# Substitutions in a nanobody directed at a DUF1868 domain-containing protein

Target, a DUF1868 domain-containing protein from Enterocloster: MEQRIETKNIGRKFNPDGSVRFFPGNTVISKLHEDSEIYPLISRISRSFREVQGSKYAFLPEHSFHMTVIQGVCDEDRKAELWSRHLSLETPLEETDVFFEQQFSRAKPLGQVKMVFDRVDTERDIIIVRFGPAAETDRKRMEEYRSELSELLGIRFPDHDSYGFHVSVAYKLWKLEPEEETAVEQVRDQWNETCSVSRPSFLLPQPELTFFENMFEFRSQRFKR

Starting nanobody (VHH): EVQLVESGGGLVQPGRSLTLSCAASGFISSKKWMGWYRQAPGKQRELVAAIDPLMIFYADSVKGRFTISRDNAKNSIYLQMNSLRPEDTALYYCARIRRLKSGRLGYVWGQGTQVTVSS

The predicted pose of the binder on its target:
């Protein structure tokens, strides 16, 4: 009889069976649509992990693939350091959506930013593909854009200045047995070897303020909450 | 240590075909990038084709004409060269390619095999 030990992802974002839980919030993301240059790579990476370990991870739908540019707020994370300094900690989530929508409309559009593959990372109970700005000009544009949004939205999380850009692929639900961990690490290491030589890159799609009620769907239109 | 030995070079007429082989001796992982480079007289060494378990690359000048393949059981890679042109004339090298800690690429090179395409 197999005994499973859960990760922290069960009970907040996911049920034990991998279905999503109600976990509402808002965030500024660049969506990776099917015609994005990098989408085929992210899709292949996701499938390669599913092939070796499909049952102990919750894999995100490919239509949900995105890169967070700056976080918004989560209804369950009402702490000063994870909230807007323009809003009280008691502000209903729907009012934060309206406020952020108004403030986001005042931001200048992001200029052209090229992102380049950094590594596949399987730590922290999540499989992510990390990216960084390709050149100094890309880094500066991203820093300036994030700074403008930080002021407009009143958002400055503890990691604002050291934020690691990434695309999430799957959340670990259950701790892995040693053989399973080795298999996952081998997939990670092969992608890192392959992509360190080929260095895939893409132009970051224009960021959007989005709204979610679970980890599988991020919508451009507000919810009635 | 890994040693790479190329074979299959020669003199051929334009439009003809050659197959290059590279046999590896010693400790080689099928998970590493392997590739073919070439160096024409007076020019810098350039990548021609590379393969790993997940991806294949070709230089633009050879796409559609050259095909790289790997046989893990024989610890070998191959380069099928079709529709050869005089500008393909070069010393062809097999290489194992990896990213070093410094971020630069590191190589293990073979000795090379000469391909000459001439009327």
């Amino acid at each position: 009889m197999e005994q499973r030990i859960e990760t922290k992802n069960i009970g907040r974002k996911f049920n034990p069976d991998g279905s999503v839980r109600f976990f509402p919030g808002n965030t500024v993301i660049s969506k990776l649509h099917e015609d994005s240059e990098i989408y085929p790579l992210i899709s292949r990476i996701s499938r390669s992990f599913r092939e070796v370990q499909g049952s102990k991870y919750a894999f995100l739908p490919e239509h949900s693939f995105h890169m967070t540019v700056i976080q918004g707020v989560c209804d369950e994370d009402r702490k000063a350091e994870l909230w807007s300094r323009h809003l009280s900690l008691e502000t209903p989530l729907e009012e934060t959506d309206v406020f952020f929508e108004q403030q986001f409309s005042r931001a200048k559009p992001l200029g052209q930013v090229k992102m380049v593959f950094d590594r596949v990372d399987t730590e922290r109970d999540i499989i992510i593909v990390r990216f960084g700005p390709a050149a100094e000009t890309d880094r500066k544009r991203m820093e300036e854009y994030r700074s403008e949004l930080s002021e407009l939205l009143g958002i400055r999380f503890p990691d604002h200045d050291s934020y690691g850009f990434h695309v999430s692929v799957a959340y670990k639900l259950w701790k892995l047995e040693p053989e399973e961990e080795t298999a996952v690490e081998q997939v990670r290491d092969q992608w890192n070897e392959t992509c360190s030589v080929s260095r895939p890159s893409f132009l970051l799609p224009q960021p959007e303020l989005t709204f979610f009620e679970n980890m599988f769907e991020f919508r451009s239109q507000r919810f009635k909450r | 240590e890994v040693q790479l030995v190329e074979s299959g070079g020669g003199l051929v007429q334009p439009g003809r075909s050659l197959t290059l082989s590279c046999a590896a001796s010693g400790f080689i992982s099928s998970k590493k990038w392997m590739g073919w480079y070439r160096q024409a007289p007076g020019k810098q060494r350039e990548l021609v084709a590379a393969i790993d378990p997940l991806m294949i690359f070709y230089a633009d000048s050879v796409k559609g004409r050259f095909t790289i393949s790997r046989d893990n059981a024989k610890n070998s890679i191959y380069l099928q060269m079709n529709s050869l042109r005089p500008e393909d004339t070069a010393l062809y090298y097999c290489a194992r390619i990896r990213r070093l800690k410094s971020g630069r690429l590191g190589y293990v090179w073979g000795q090379g095999t000469q391909v000459t395409v001439s009327s």

The site lay mainly on a helical stretch of the target, from Q190 to S198, with R44 nearby. It combined polar side chains, including Q190, E193 and T194, with the hydrophobic W191 and V197, and all three CDRs of the starting nanobody reached it. Residues are numbered sequentially along each chain, without an antibody numbering scheme.

All structures and outcomes were computed, not measured, with each substitution judged by how a structure prediction model scored the interface. Every round changed one nanobody residue in the parent, the best design up to that point.

## Round 1: F57→I

F57→I, in CDR2, was superior by the score and was carried forward. The phenylalanine had made no consistent contact with the target, whereas isoleucine rested against target S198. The shorter, branched side chain may have fitted this end of the site more readily than a flat ring.

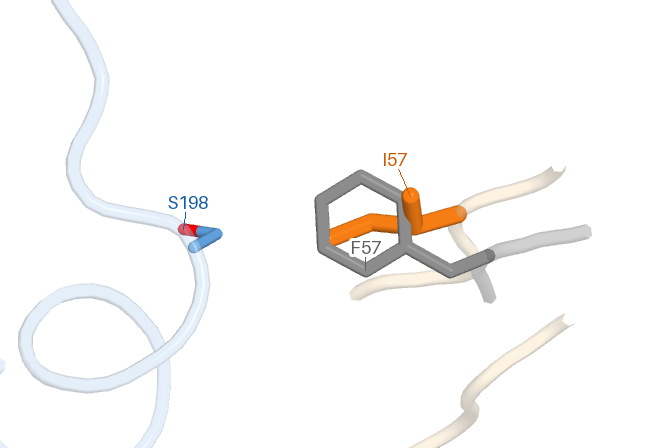
F57→I beside target S198, with the old side chain in gray, the new one in orange and target residues in blue. The close-ups each come from a single predicted structure, whose polar contacts are dashed; the text goes by what most predictions agree on, which may be fewer bonds.

## Round 2: W33→L

In CDR1, W33→L was predicted to be strongly advantageous, and the variant became the parent. Tryptophan had lain against target T194 and V197 and hydrogen-bonded to the T194 backbone. Leucine gave up that bond and settled against target E193 and V197.

The wider interface shifted too. Nanobody L47, a framework residue, and I57 now reached target V197, and nanobody R99 met target N192. Nanobody K31 lost its contacts with target Q190, and K32 its salt bridge to target E193. Removing the bulky indole plausibly let several aliphatic side chains gather around the target valine, outweighing the polar losses.

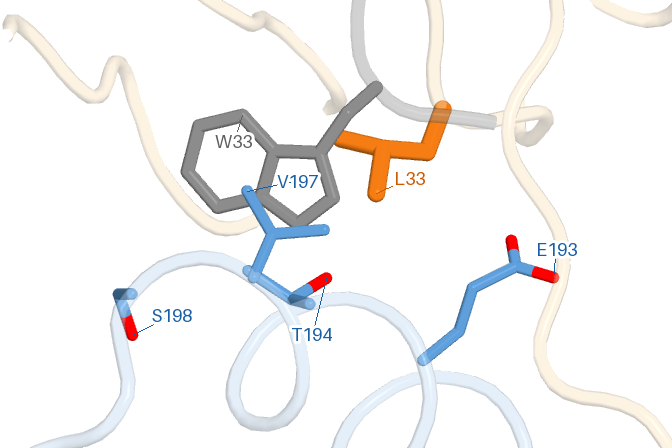
W33→L with target E193, T194, V197 and S198.

## Round 3: L33→R

At the same position, L33→R was far inferior by the score, so leucine stayed. The variant could not be placed on the target with confidence. A long, charged side chain was probably ill suited to the space that leucine filled beside target V197, despite the acidic E193 close by.

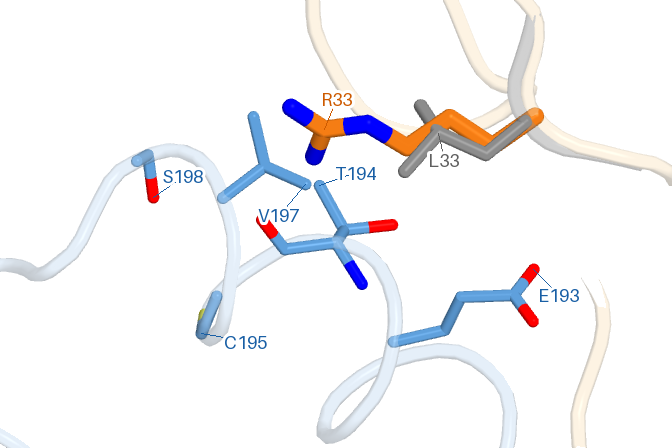
L33→R overlaid on the parent's pose, near target E193, T194 and V197.

## Round 4: R99→H

The CDR3 substitution R99→H was predicted to be severely damaging and was discarded. Like arginine, histidine touched target N192 and E193, hydrogen-bonded to S196, and bonded through its own backbone to E193. Target E193 even gained a backbone hydrogen bond from nanobody L33 and a salt bridge from nanobody R96. Arginine's charge or reach may have mattered, but the contacts did not explain the loss.

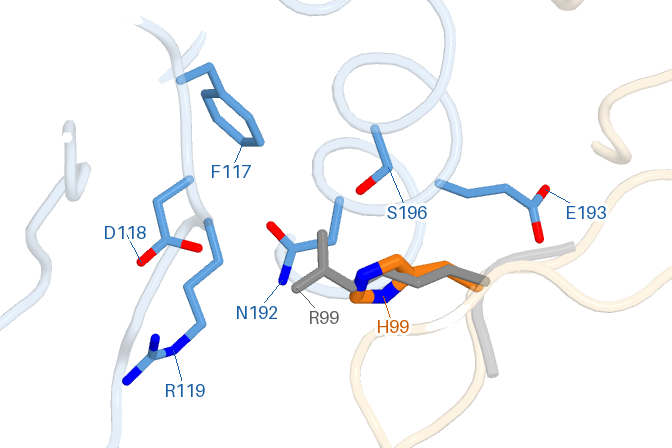
R99→H among target D118, N192, E193 and S196.

## Round 5: P53→D

P53→D, in CDR2, gave a design superior by the score, which became the parent. Proline had only grazed target Q190, while aspartate hydrogen-bonded to it. Nanobody K31 also recovered its packing and backbone bond to that glutamine, and nanobody R96 formed a salt bridge with target E193. A carboxylate is a good acceptor for a glutamine amide, and the pairing may have steadied the neighboring loops.

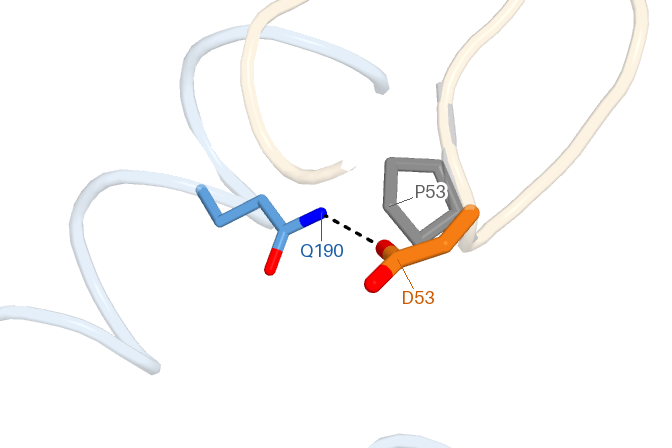
P53→D beside target Q190.

## Round 6: K31→Q

K31→Q, in CDR1, was predicted to be tolerated without benefit, and the parent kept lysine. Both residues lay against target Q190 and bonded to it through their own backbone, which suggested that the positive charge was dispensable.

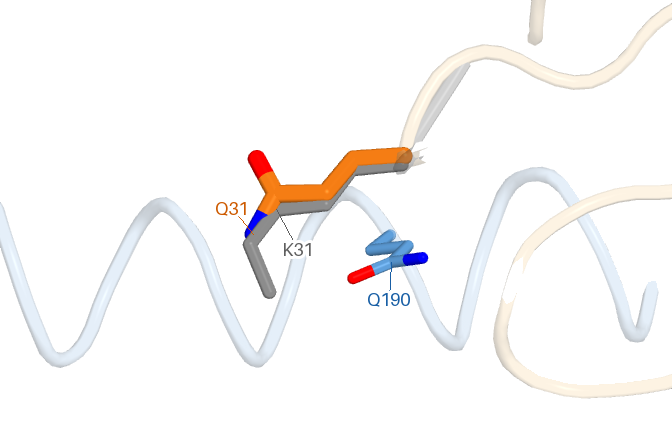
K31→Q next to target Q190.

## Round 7: R96→K

The score was essentially unmoved by R96→K in CDR3, and arginine was retained. Lysine lost the salt bridge to target E193 and found no stable contact in its place. That bridge apparently contributed little, as is common when ion pairs compete with water.

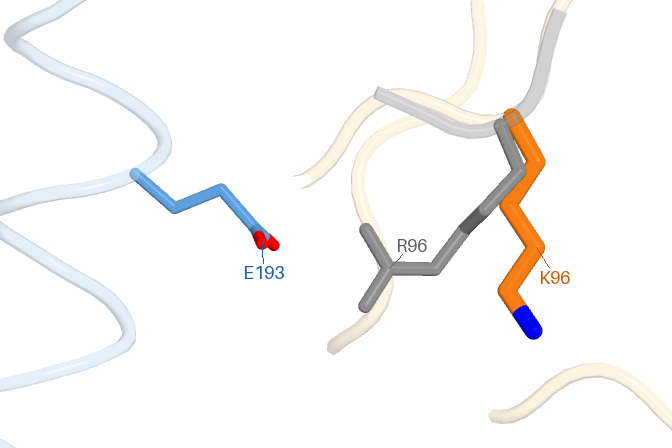
R96→K with target E193.

## Round 8: M55→D

M55→D, in CDR2, was neutral by the score and was not adopted. Methionine had rested on target T194, whereas aspartate only brushed T194 and S198. Tolerance of so different a side chain implied a peripheral position.

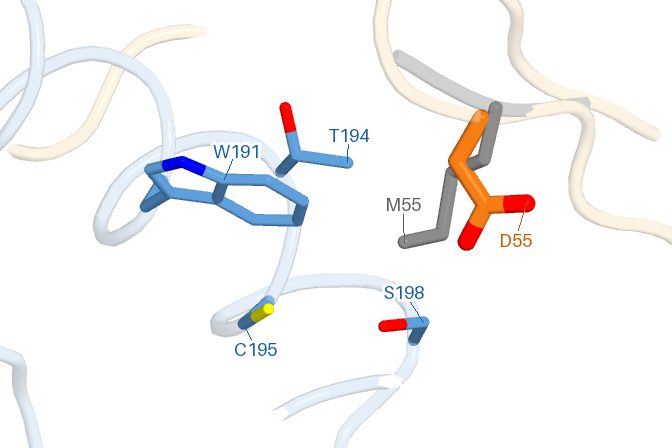
M55→D near target W191, T194, C195 and S198.

## Round 9: D52→H

Also in CDR2, D52→H was markedly inferior by the score and was rejected. Aspartate had packed against target T194 and hydrogen-bonded to it. Histidine kept a bond to T194 but leaned on target Q190 instead, bonding to its backbone. Nanobody K31, I57 and L105 gained contacts with target Q186, T194 and S196, respectively, while nanobody L33 lost target V197. The larger ring may have disturbed a fit that the added contacts could not replace.

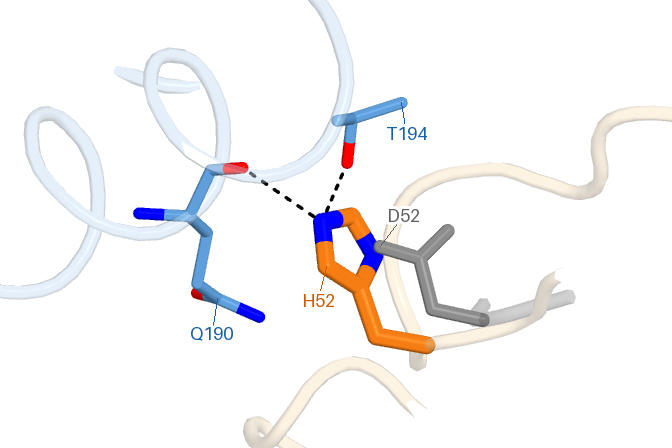
D52→H with target Q190 and T194.

## Round 10: D52→L

D52→L was predicted to be highly damaging, leaving aspartate in place. No reliable arrangement of the complex emerged. Leucine is branched like aspartate, but its side chain cannot hydrogen-bond to target T194. Together with the histidine result, this suggested a need for a compact polar group, perhaps specifically a negative one.

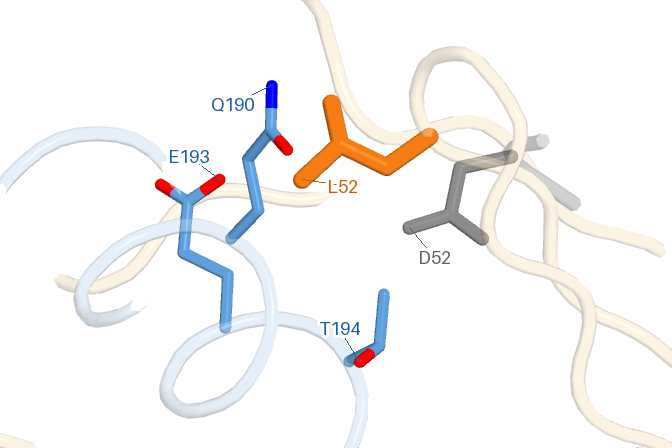
D52→L with target Q190, E193 and T194.

## Round 11: L33→Y

With L33→Y in CDR1, the design fell far below the parent by the score and was set aside. Leucine had contacted target E193 and V197, but the placement of the tyrosine variant was too uncertain to interpret. Since tryptophan, arginine and tyrosine all fared much worse than leucine, limited room was a plausible common cause.

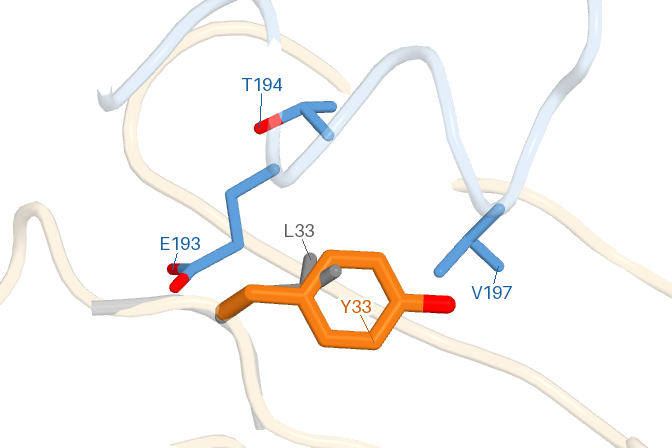
L33→Y superimposed on the parent's pose, near target E193, T194 and V197.

## Round 12: L105→H

L105→H, in CDR3, was predicted to be tolerated but did not displace the parent. Histidine preserved leucine's contact with target V197 and added packing and a hydrogen bond to target S196. Meanwhile, nanobody R99 lost its bond to that serine, and nanobody L47 lost target V197. The gains and losses may have cancelled.

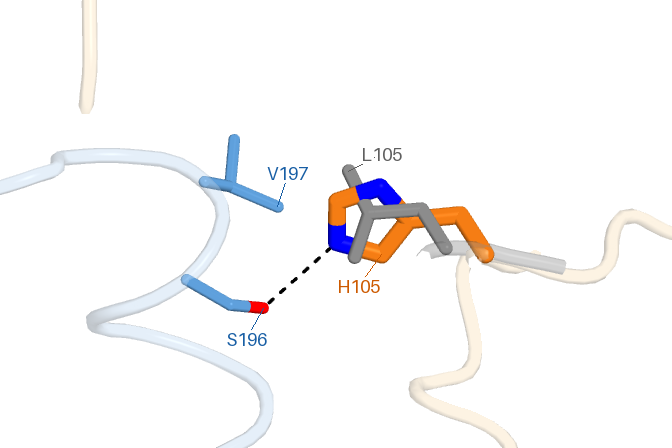
L105→H beside target S196 and V197.

## Round 13: K32→N

In CDR1, K32→N scored about level with the parent and was not kept. Lysine had made only marginal contact with target E193, and asparagine made none that persisted. The salt bridge from nanobody R96 to target E193 also disappeared, again at no evident cost.

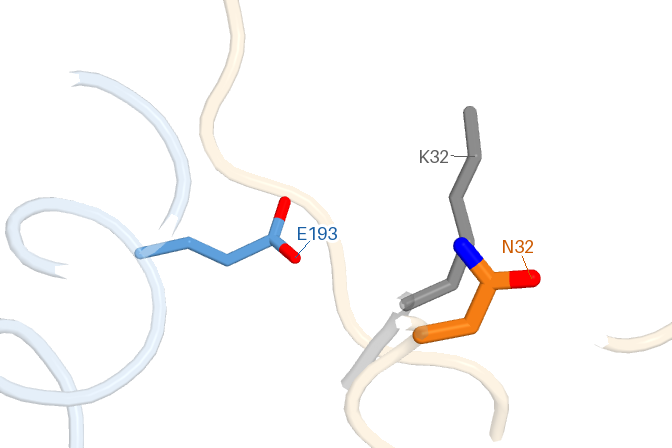
K32→N near target E193.

## Round 14: L54→F

The CDR2 substitution L54→F made little difference to the score, so leucine remained. Phenylalanine kept the bond from its backbone to target R44 and the packing against target Q190 and W191, and additionally reached target S48. There seemed to be room for a larger hydrophobic group, but no reward for it.

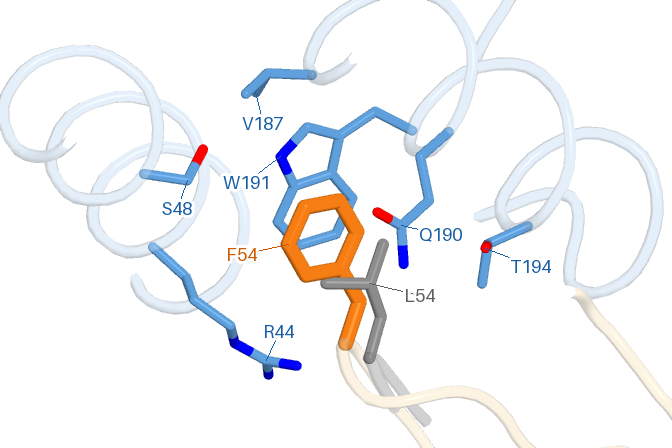
L54→F among target R44, S48, Q190 and W191.

## Round 15: L54→S

L54→S was predicted to be strongly damaging and was dropped. Serine retained the backbone bond to target R44 and contact with target W191, but no longer lay against Q190. Nanobody R99 also lost its packing on target E193. Given that leucine and phenylalanine performed alike, the position probably depended on nonpolar bulk.

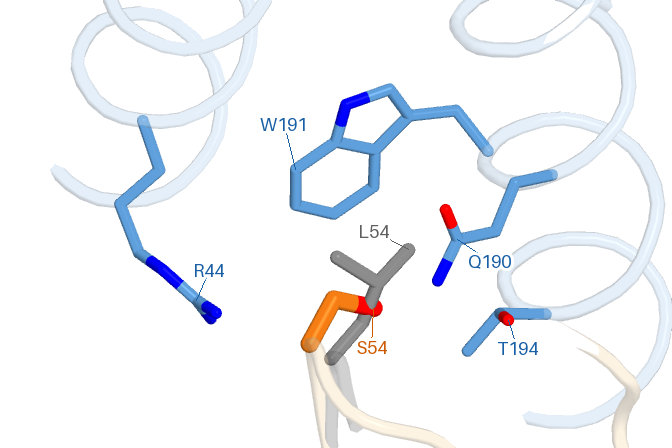
L54→S with target R44, Q190, W191 and T194.

## Round 16: I97→V

I97→V, in CDR3, was about equivalent by the score, and the parent was unchanged. Both side chains only skimmed target E193 and V197, so shortening the residue by one carbon presumably removed little from the interface.

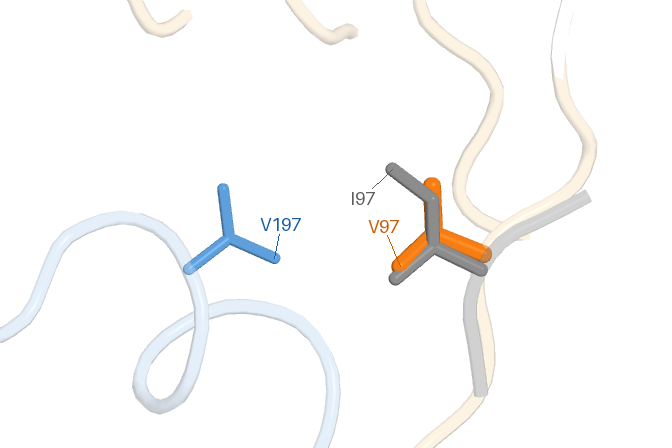
I97→V near target V197.

## The design combining W33→L, P53→D and F57→I

The best design of the series: EVQLVESGGGLVQPGRSLTLSCAASGFISSKKLMGWYRQAPGKQRELVAAIDDLMIIYADSVKGRFTISRDNAKNSIYLQMNSLRPEDTALYYCARIRRLKSGRLGYVWGQGTQVTVSS

This design carried the substitutions of rounds 1, 2 and 5. It was far superior to the start by the score, and its interface was predicted with confidence.

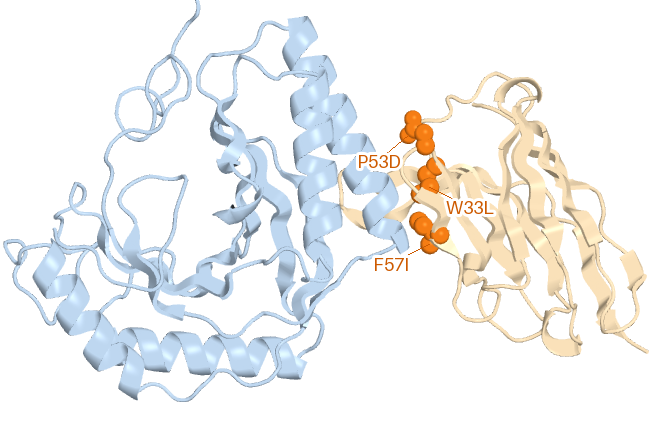
The final complex, with the target in pale blue, the nanobody in pale orange and the side chains from W33→L, P53→D and F57→I as orange spheres.

The predictions favored a binder that surrounded target V197 with medium-sized aliphatic side chains, notably leucine at position 33 and isoleucine at 57. They also favored aspartates at 52 and 53, hydrogen-bonded to target T194 and Q190, and leucine or phenylalanine at 54, against target Q190 and W191. At binder position 99, arginine was much preferred to histidine; in the final model it reached target N192, E193, S196 and the D118 backbone.

Binder positions 31, 32, 55, 96, 97 and 105 each tolerated the one alternative tried, and added contacts alone did not ensure a better score. The changes to avoid, by these predictions, were aromatic residues or arginine at 33, histidine or leucine at 52, serine at 54 and histidine at 99.